Tuning a nanobody against a four helix bundle protein

The target is a four helix bundle protein from candidate phyla bacteria, possibly one domain of it: MLIKDFTDILAWQKAQSLAVSVITMLGKNDDITLKYEIIKAALSVPSAIAAGFERRSQGEFKEFLYLAKAKASEVRTLLLVAKDIQEIDQSTCDDLMSQVEDVSKLTYGFIKTFIDKDKKKKTTEAVA

The starting binder is a nanobody (VHH): EVQLVESGGGLVQAGGSLRLSCVASGITLKGNILAWYRQPPGNERDWVATIFKKDTEYADSVKGRFTVSRDNAKNTLYLQMNSLEPEDTATYYCWDNDNDIWGQGTLVTVSS

Residues are numbered sequentially along each chain, not by an antibody scheme. The site is mostly helical. One stretch of the target presents Asp102, Lys105, Leu106, Tyr108, Gly109, Lys112 and Thr113, and a segment near its N-terminus adds Leu10 and Lys14. At the start, the binder's CDR1 lies against target Lys105 and Leu106, CDR2 spans the two segments, and CDR3 reaches from Lys105 to Lys112, with framework tryptophans alongside. All structures here are predicted, and every gain or loss in binding is computed from them rather than measured. Each variant is made from, and compared with, the best design so far, called the baseline.

1. F52Y, in CDR2, is computed to be favorable. The binder's Phe52 rests against target Lys14, Asp102 and Leu106. Tyr52 keeps Asp102 and Leu106, trades Lys14 for Lys105, and forms a hydrogen bond to Asp102. A ring tipped with a hydroxyl plausibly suits this spot, where a leucine lies beside a carboxylate. The binder also shifts, so the gain may not be purely local: its Gly31 backbone now bonds to target Lys105 and its Asn97 to the backbone of Gly109, while its Trp95 leaves Tyr108 and Gly109 and takes over Thr113 from binder Trp47. The variant becomes the baseline.

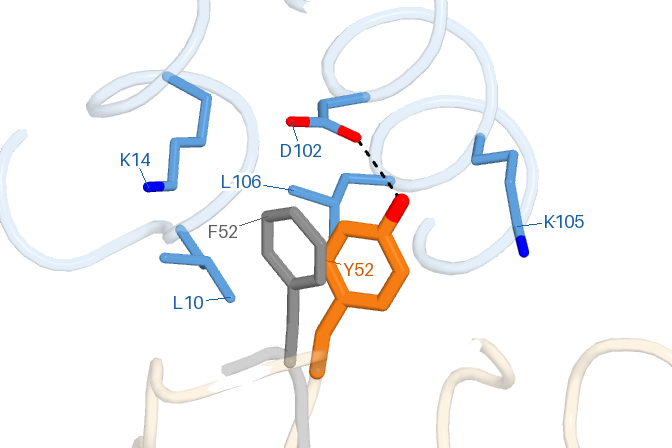
F52Y is shown with the old side chain in gray, the new one in orange, and target Leu10, Lys14, Asp102, Lys105 and Leu106 in blue. Each close-up shows one of several predicted models, with close polar atoms joined by dashes; the text goes by what most predictions agree on, which may be fewer bonds.

2. With Y52N, the design is far less likely to bind, by the model. No reliable arrangement of the complex emerges, so there are no new contacts to inspect. Asparagine can donate a hydrogen bond, but it is short and polar, and it probably cannot replace the ring's packing against target Lys105 and Leu106. Tyr52 stays.

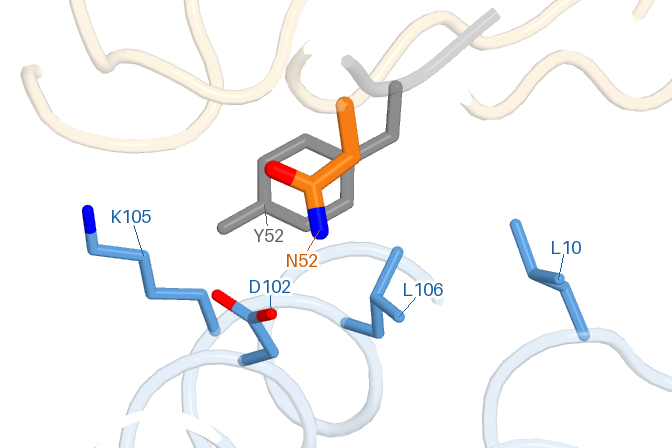
Y52N is shown beside target Leu10, Asp102, Lys105 and Leu106.

3. Y52R is computed to be strongly unfavorable, and the binder cannot be placed with confidence. Arginine might seem a natural partner for target Asp102, but Tyr52 also lies against Lys105 and Leu106. A flexible, positive side chain may be a poor match for that lysine and leucine, whatever the aspartate offers. The baseline is unchanged.

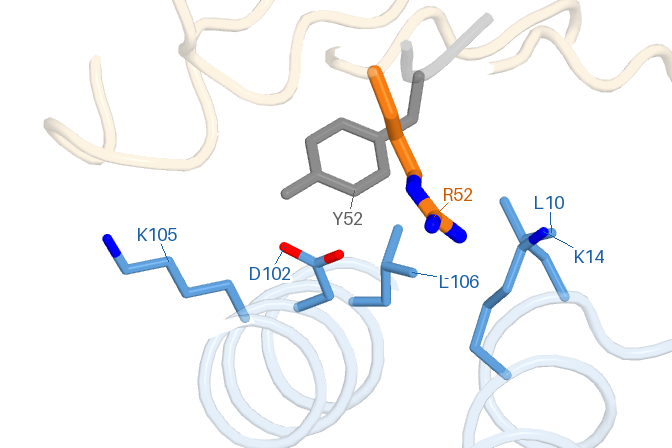
Y52R is shown among target Leu10, Lys14, Asp102, Lys105 and Leu106.

4. G31L in CDR1 and N97W in CDR3 together make the design much less likely to bind, by the model. In the baseline, the backbone of binder Gly31 hydrogen-bonds to target Lys105. Binder Asn97 sits on target Gly109, bonds to its backbone, and uses its own backbone to bond to Lys112. Both changes add bulk where the chains approach closely, and losing glycine may also restrict the loop's shape. With no trustworthy structure and no separate test, neither change can be singled out. Both are dropped.

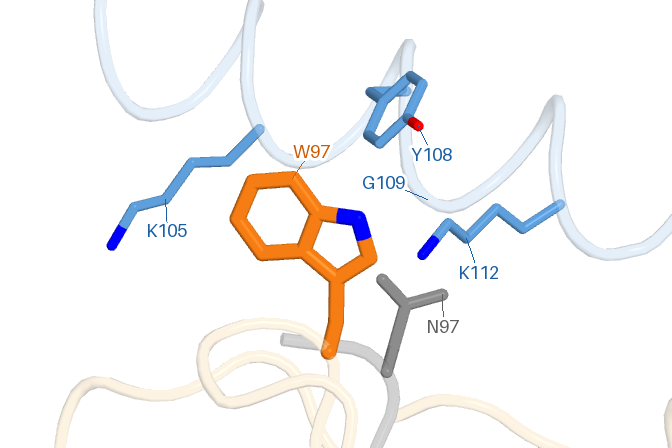
N97W is shown with target Lys105, Tyr108, Gly109 and Lys112.

5. The pairing of I33L in CDR1 with Y52L in CDR2 is computed to be favorable. Binder Leu33 covers target Lys105 and Leu106, as isoleucine does. Leu52 packs against target Asp102 and Leu106, giving up the tyrosine's hydrogen bond and its contact with Lys105. The binder settles differently: its Lys53 now bonds to target Ser98 and leans on Asp102, and its Trp47 regains Thr113 from Trp95, while its Asn97 loses hold of Gly109. Position 52 evidently can do without a ring or a hydroxyl in this setting, which suggests that nonpolar packing is its main job. The credit belongs to the pair, and both changes enter the baseline.

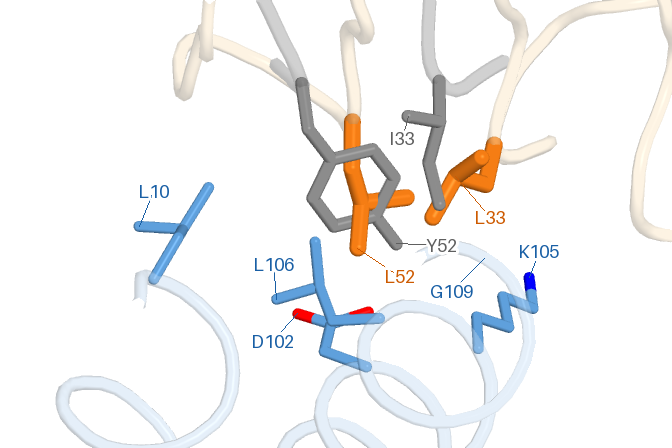
I33L and Y52L are shown against target Leu10, Asp102, Lys105, Leu106 and Gly109.

6. L52A leaves the design far less likely to bind, by the model. Binder Leu52 reaches target Asp102 and Leu106, whereas the alanine variant yields no dependable complex. Being nonpolar is apparently not enough, and a methyl group is probably too small to cover this patch. Leu52 is kept.

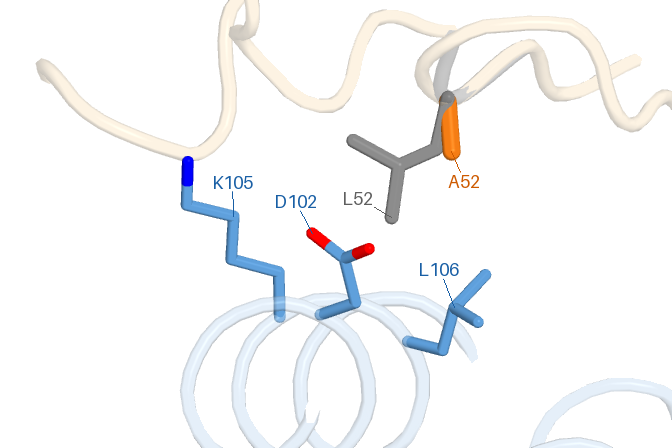
L52A, laid onto the earlier design's pose, is shown with target Asp102, Lys105 and Leu106.

7. W95S, in CDR3, is computed to be roughly neutral. Binder Trp95 lies across target Tyr108, Gly109 and Lys112, while Ser95 makes no consistent contact. Binder Asn97 picks up a hydrogen bond to Lys112, which may offset the loss, or the tryptophan may contribute less than its size suggests. A residue can touch the target without being essential. With nothing gained, the baseline retains Trp95.

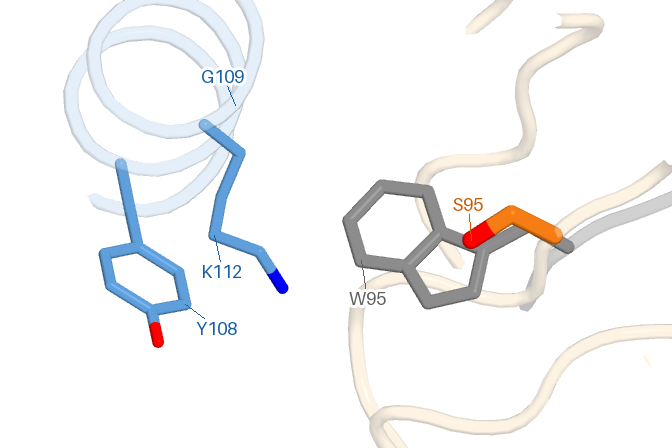
W95S is shown next to target Tyr108, Gly109 and Lys112.

8. Combining L52H in CDR2 with D98Q in CDR3 is computed to be highly unfavorable, and the binder's position becomes uncertain. Histidine puts a more polar ring where Leu52 meets target Asp102 and Leu106. Glutamine removes the charge that lets binder Asp98 form a salt bridge with target Lys105. Either could be costly, and this variant cannot separate them. Neither is carried forward.

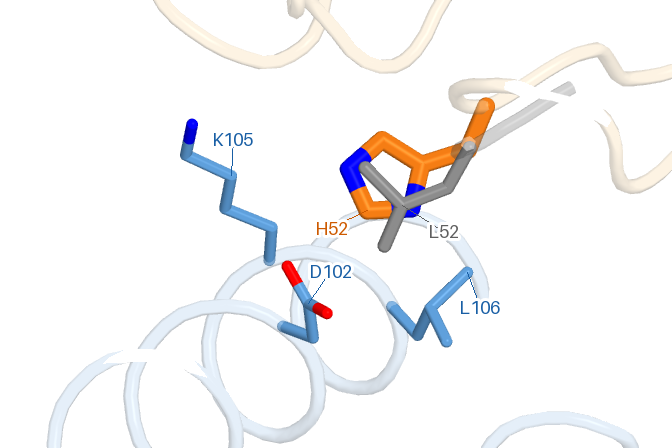
L52H is shown facing target Asp102, Lys105 and Leu106.

9. With E57N in CDR2 and N97M in CDR3, the design is about as likely to bind as the baseline, by the model. Binder Glu57 packs against target Leu10 and hydrogen-bonds to its backbone, but the shorter Asn57 only grazes it. Position 97 goes the other way: asparagine merely brushes target Lys105, Tyr108 and Gly109, while methionine settles onto Tyr108 and Lys112. Meanwhile, binder Leu33 loses Leu106, and Trp95 loses Tyr108 and Gly109. Gains and losses may cancel, though each change could also matter little. The baseline stands.

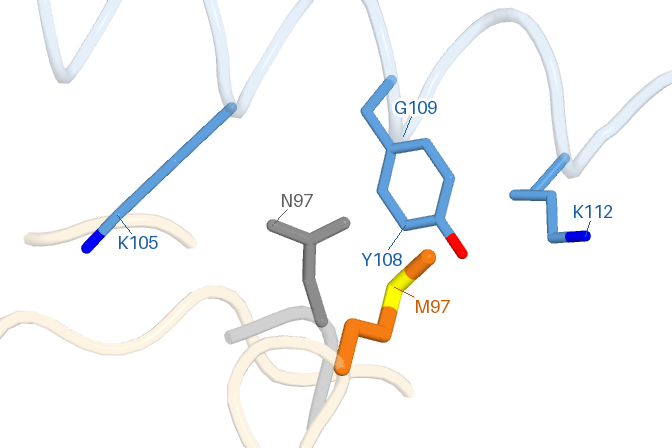
N97M is shown with target Lys105, Tyr108, Gly109 and Lys112.

10. N97Q makes the design more likely to bind, by the model. In place of the asparagine's glancing contacts, binder Gln97 hydrogen-bonds to the backbone of target Lys105 and Gly109 and packs against Tyr108. Glutamine carries the same amide on a chain longer by one methylene, and that reach probably brings it to the helix backbone, which is accessible beside a glycine. Binder Trp95 gives up its contact with Gly109. Gln97 joins the baseline.

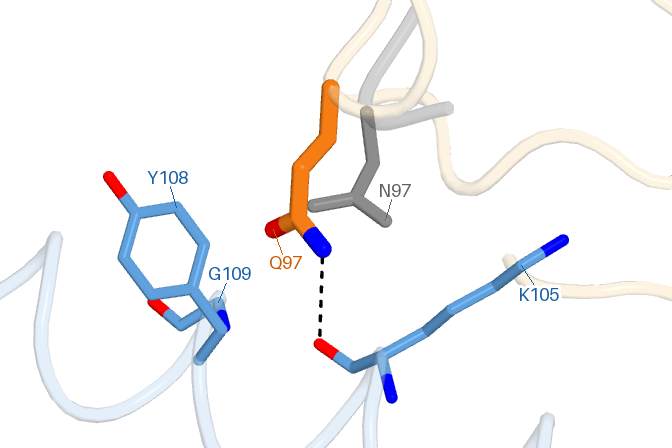
N97Q is shown beside target Lys105, Tyr108 and Gly109.

11. Y58Q, in CDR2, is computed to make little difference. Tyrosine and glutamine alike only skim target Met1, so this binder position seems too peripheral for the swap to matter. Tyr58 remains.

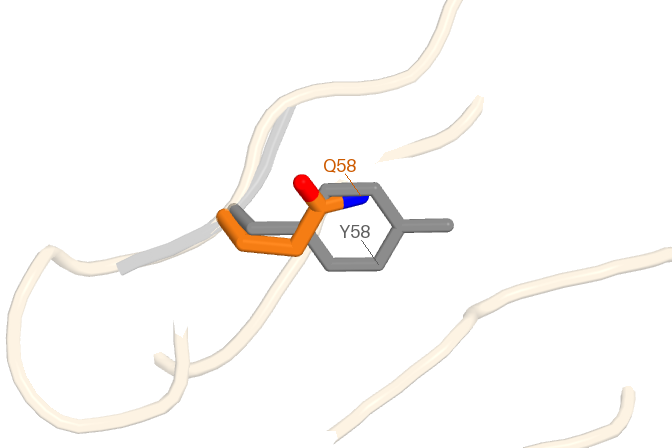
Y58Q is shown with no target residue near enough to be drawn.

12. L33E, in CDR1, is computed to be strongly unfavorable. Binder Glu33 still lies against target Lys105 and Leu106, and it even adds a hydrogen bond to the backbone of Leu106 as the binder shifts. The contacts alone do not explain the result. One possibility is that taking a carboxylate out of water and pressing it against a leucine costs more than the new bond returns. Leu33 stays.

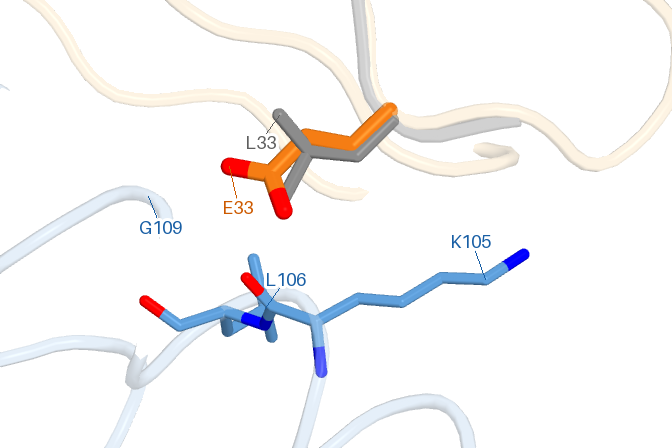
L33E is shown with target Lys105, Leu106 and Gly109.

13. A variant carrying L33Y and E57V is far less likely to bind, by the model. Binder Tyr33 leaves target Leu106 for Glu101 and Asp102, keeps Lys105, and hydrogen-bonds to the side chain and backbone of Asp102. Val57 still touches target Leu10 but loses the glutamate's bond to its backbone and the contact with Met1. The binder moves: its Gly31 no longer bonds to Lys105, its Trp47 exchanges Met1 and Thr113 for Leu10, and its Lys53 backbone bonds to Asp102. The larger ring may push the binder out of a better fit, but the change at 57 could share the blame. Both are discarded.

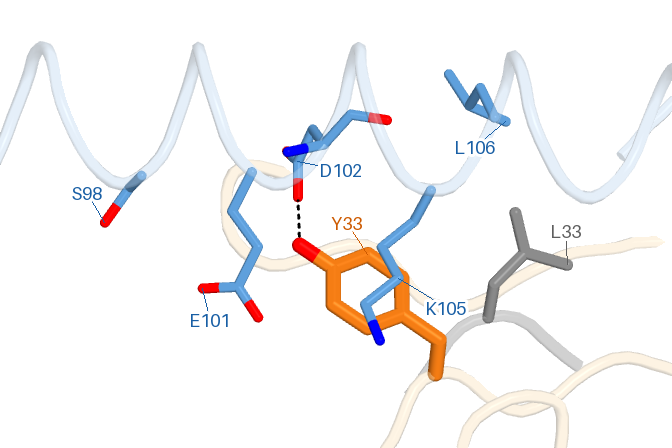
L33Y is shown among target Ser98, Glu101, Asp102, Lys105 and Leu106.

14. L33S is computed to be very unfavorable, with no convincing placement of the binder. Serine is small and polar, so it presumably cannot cover target Leu106 and the hydrocarbon stem of Lys105 as leucine does. Taken with the glutamate result, this points to a need for a medium-sized nonpolar side chain. The baseline keeps Leu33.

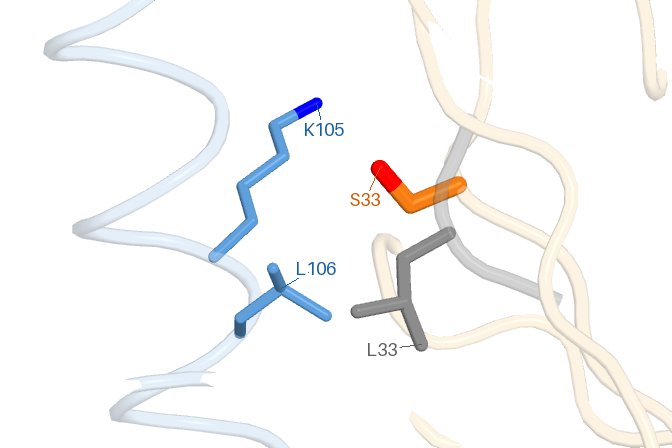
L33S is shown next to target Lys105 and Leu106.

15. D98M, in CDR3, makes the design much less likely to bind, by the model. Binder Met98 still packs against target Lys105, but the aspartate's salt bridge is gone. Since that is the only evident difference in contacts, the charge pair is very probably what makes this position valuable. Asp98 is retained.

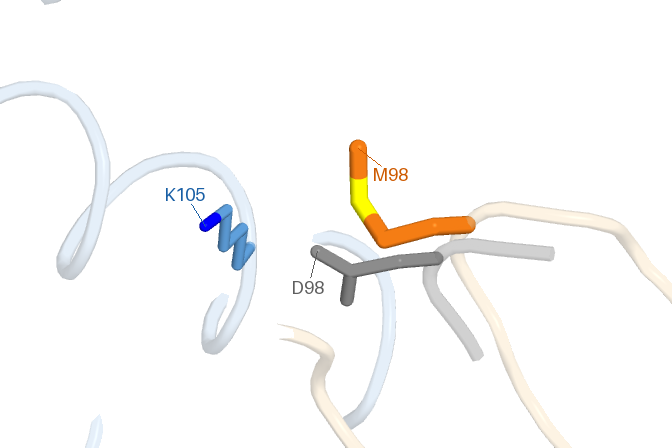
D98M is shown with target Lys105.

16. K53R, in CDR2, is computed to be about neutral. Like lysine, binder Arg53 hydrogen-bonds to target Ser98, rests against Asp102 and forms a salt bridge with it. Either long, positive side chain appears to serve, and Lys53 stays.

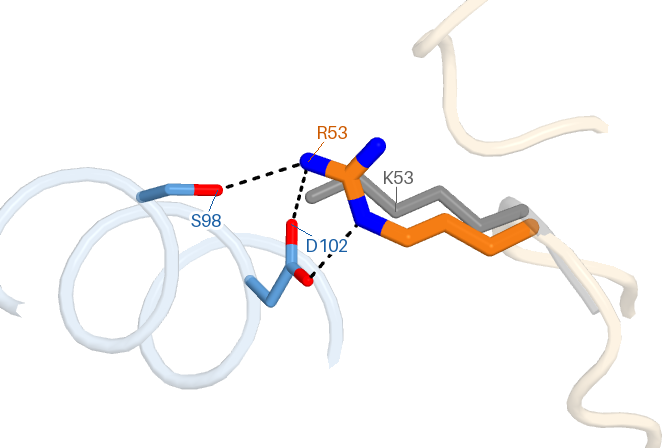
K53R is shown beside target Ser98 and Asp102.

The best design overall is variant 10, which differs from the start by I33L, F52L and N97Q and is far more likely to bind, by the model: EVQLVESGGGLVQAGGSLRLSCVASGITLKGNLLAWYRQPPGNERDWVATILKKDTEYADSVKGRFTVSRDNAKNTLYLQMNSLEPEDTATYYCWDQDNDIWGQGTLVTVSS

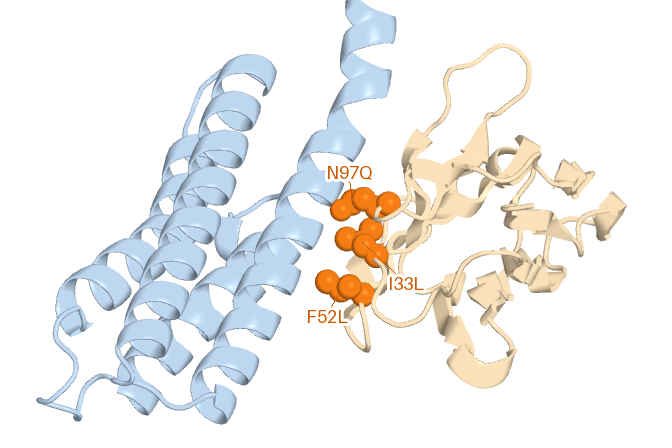
The whole final complex is shown with the target in pale blue, the binder in pale orange, and the side chains changed by I33L, F52L and N97Q as orange spheres.

In this confidently predicted interface, binder positions 33 and 52 meet over target Leu106 and Lys105, and the predictions favor hydrophobic side chains of adequate size at both. Leucines make the best pair tried, with isoleucine workable at 33 and phenylalanine or tyrosine at 52. The predictions argue against serine or glutamate at 33 and alanine, asparagine or arginine at 52. Tyrosine at 33, histidine at 52, leucine at 31 and tryptophan at 97 are suspect too, although each is tested only alongside another change.

Around that center, the model favors well-placed polar groups: a negative charge at binder 98 for target Lys105, and glutamine at 97 to reach the helix backbone. The best design also has a positive side chain at 53 for target Ser98 and Asp102, where arginine does as well as lysine. Binder Gly31 bonds to target Lys105, Asp55 pairs with Lys14, and Glu57 bonds to the backbone of Leu10. In the framework, Glu44 meets target Lys120, Trp47 meets Met1 and Thr113, and Asp60 meets Leu2, though their worth is untested. Positions 58 and 95 tolerate the changes tried. Above all, the predictions favor keeping target Leu106 under nonpolar cover and Lys105 paired with an acid, and they do not reward extra hydrogen bonds gained at the expense of that cover.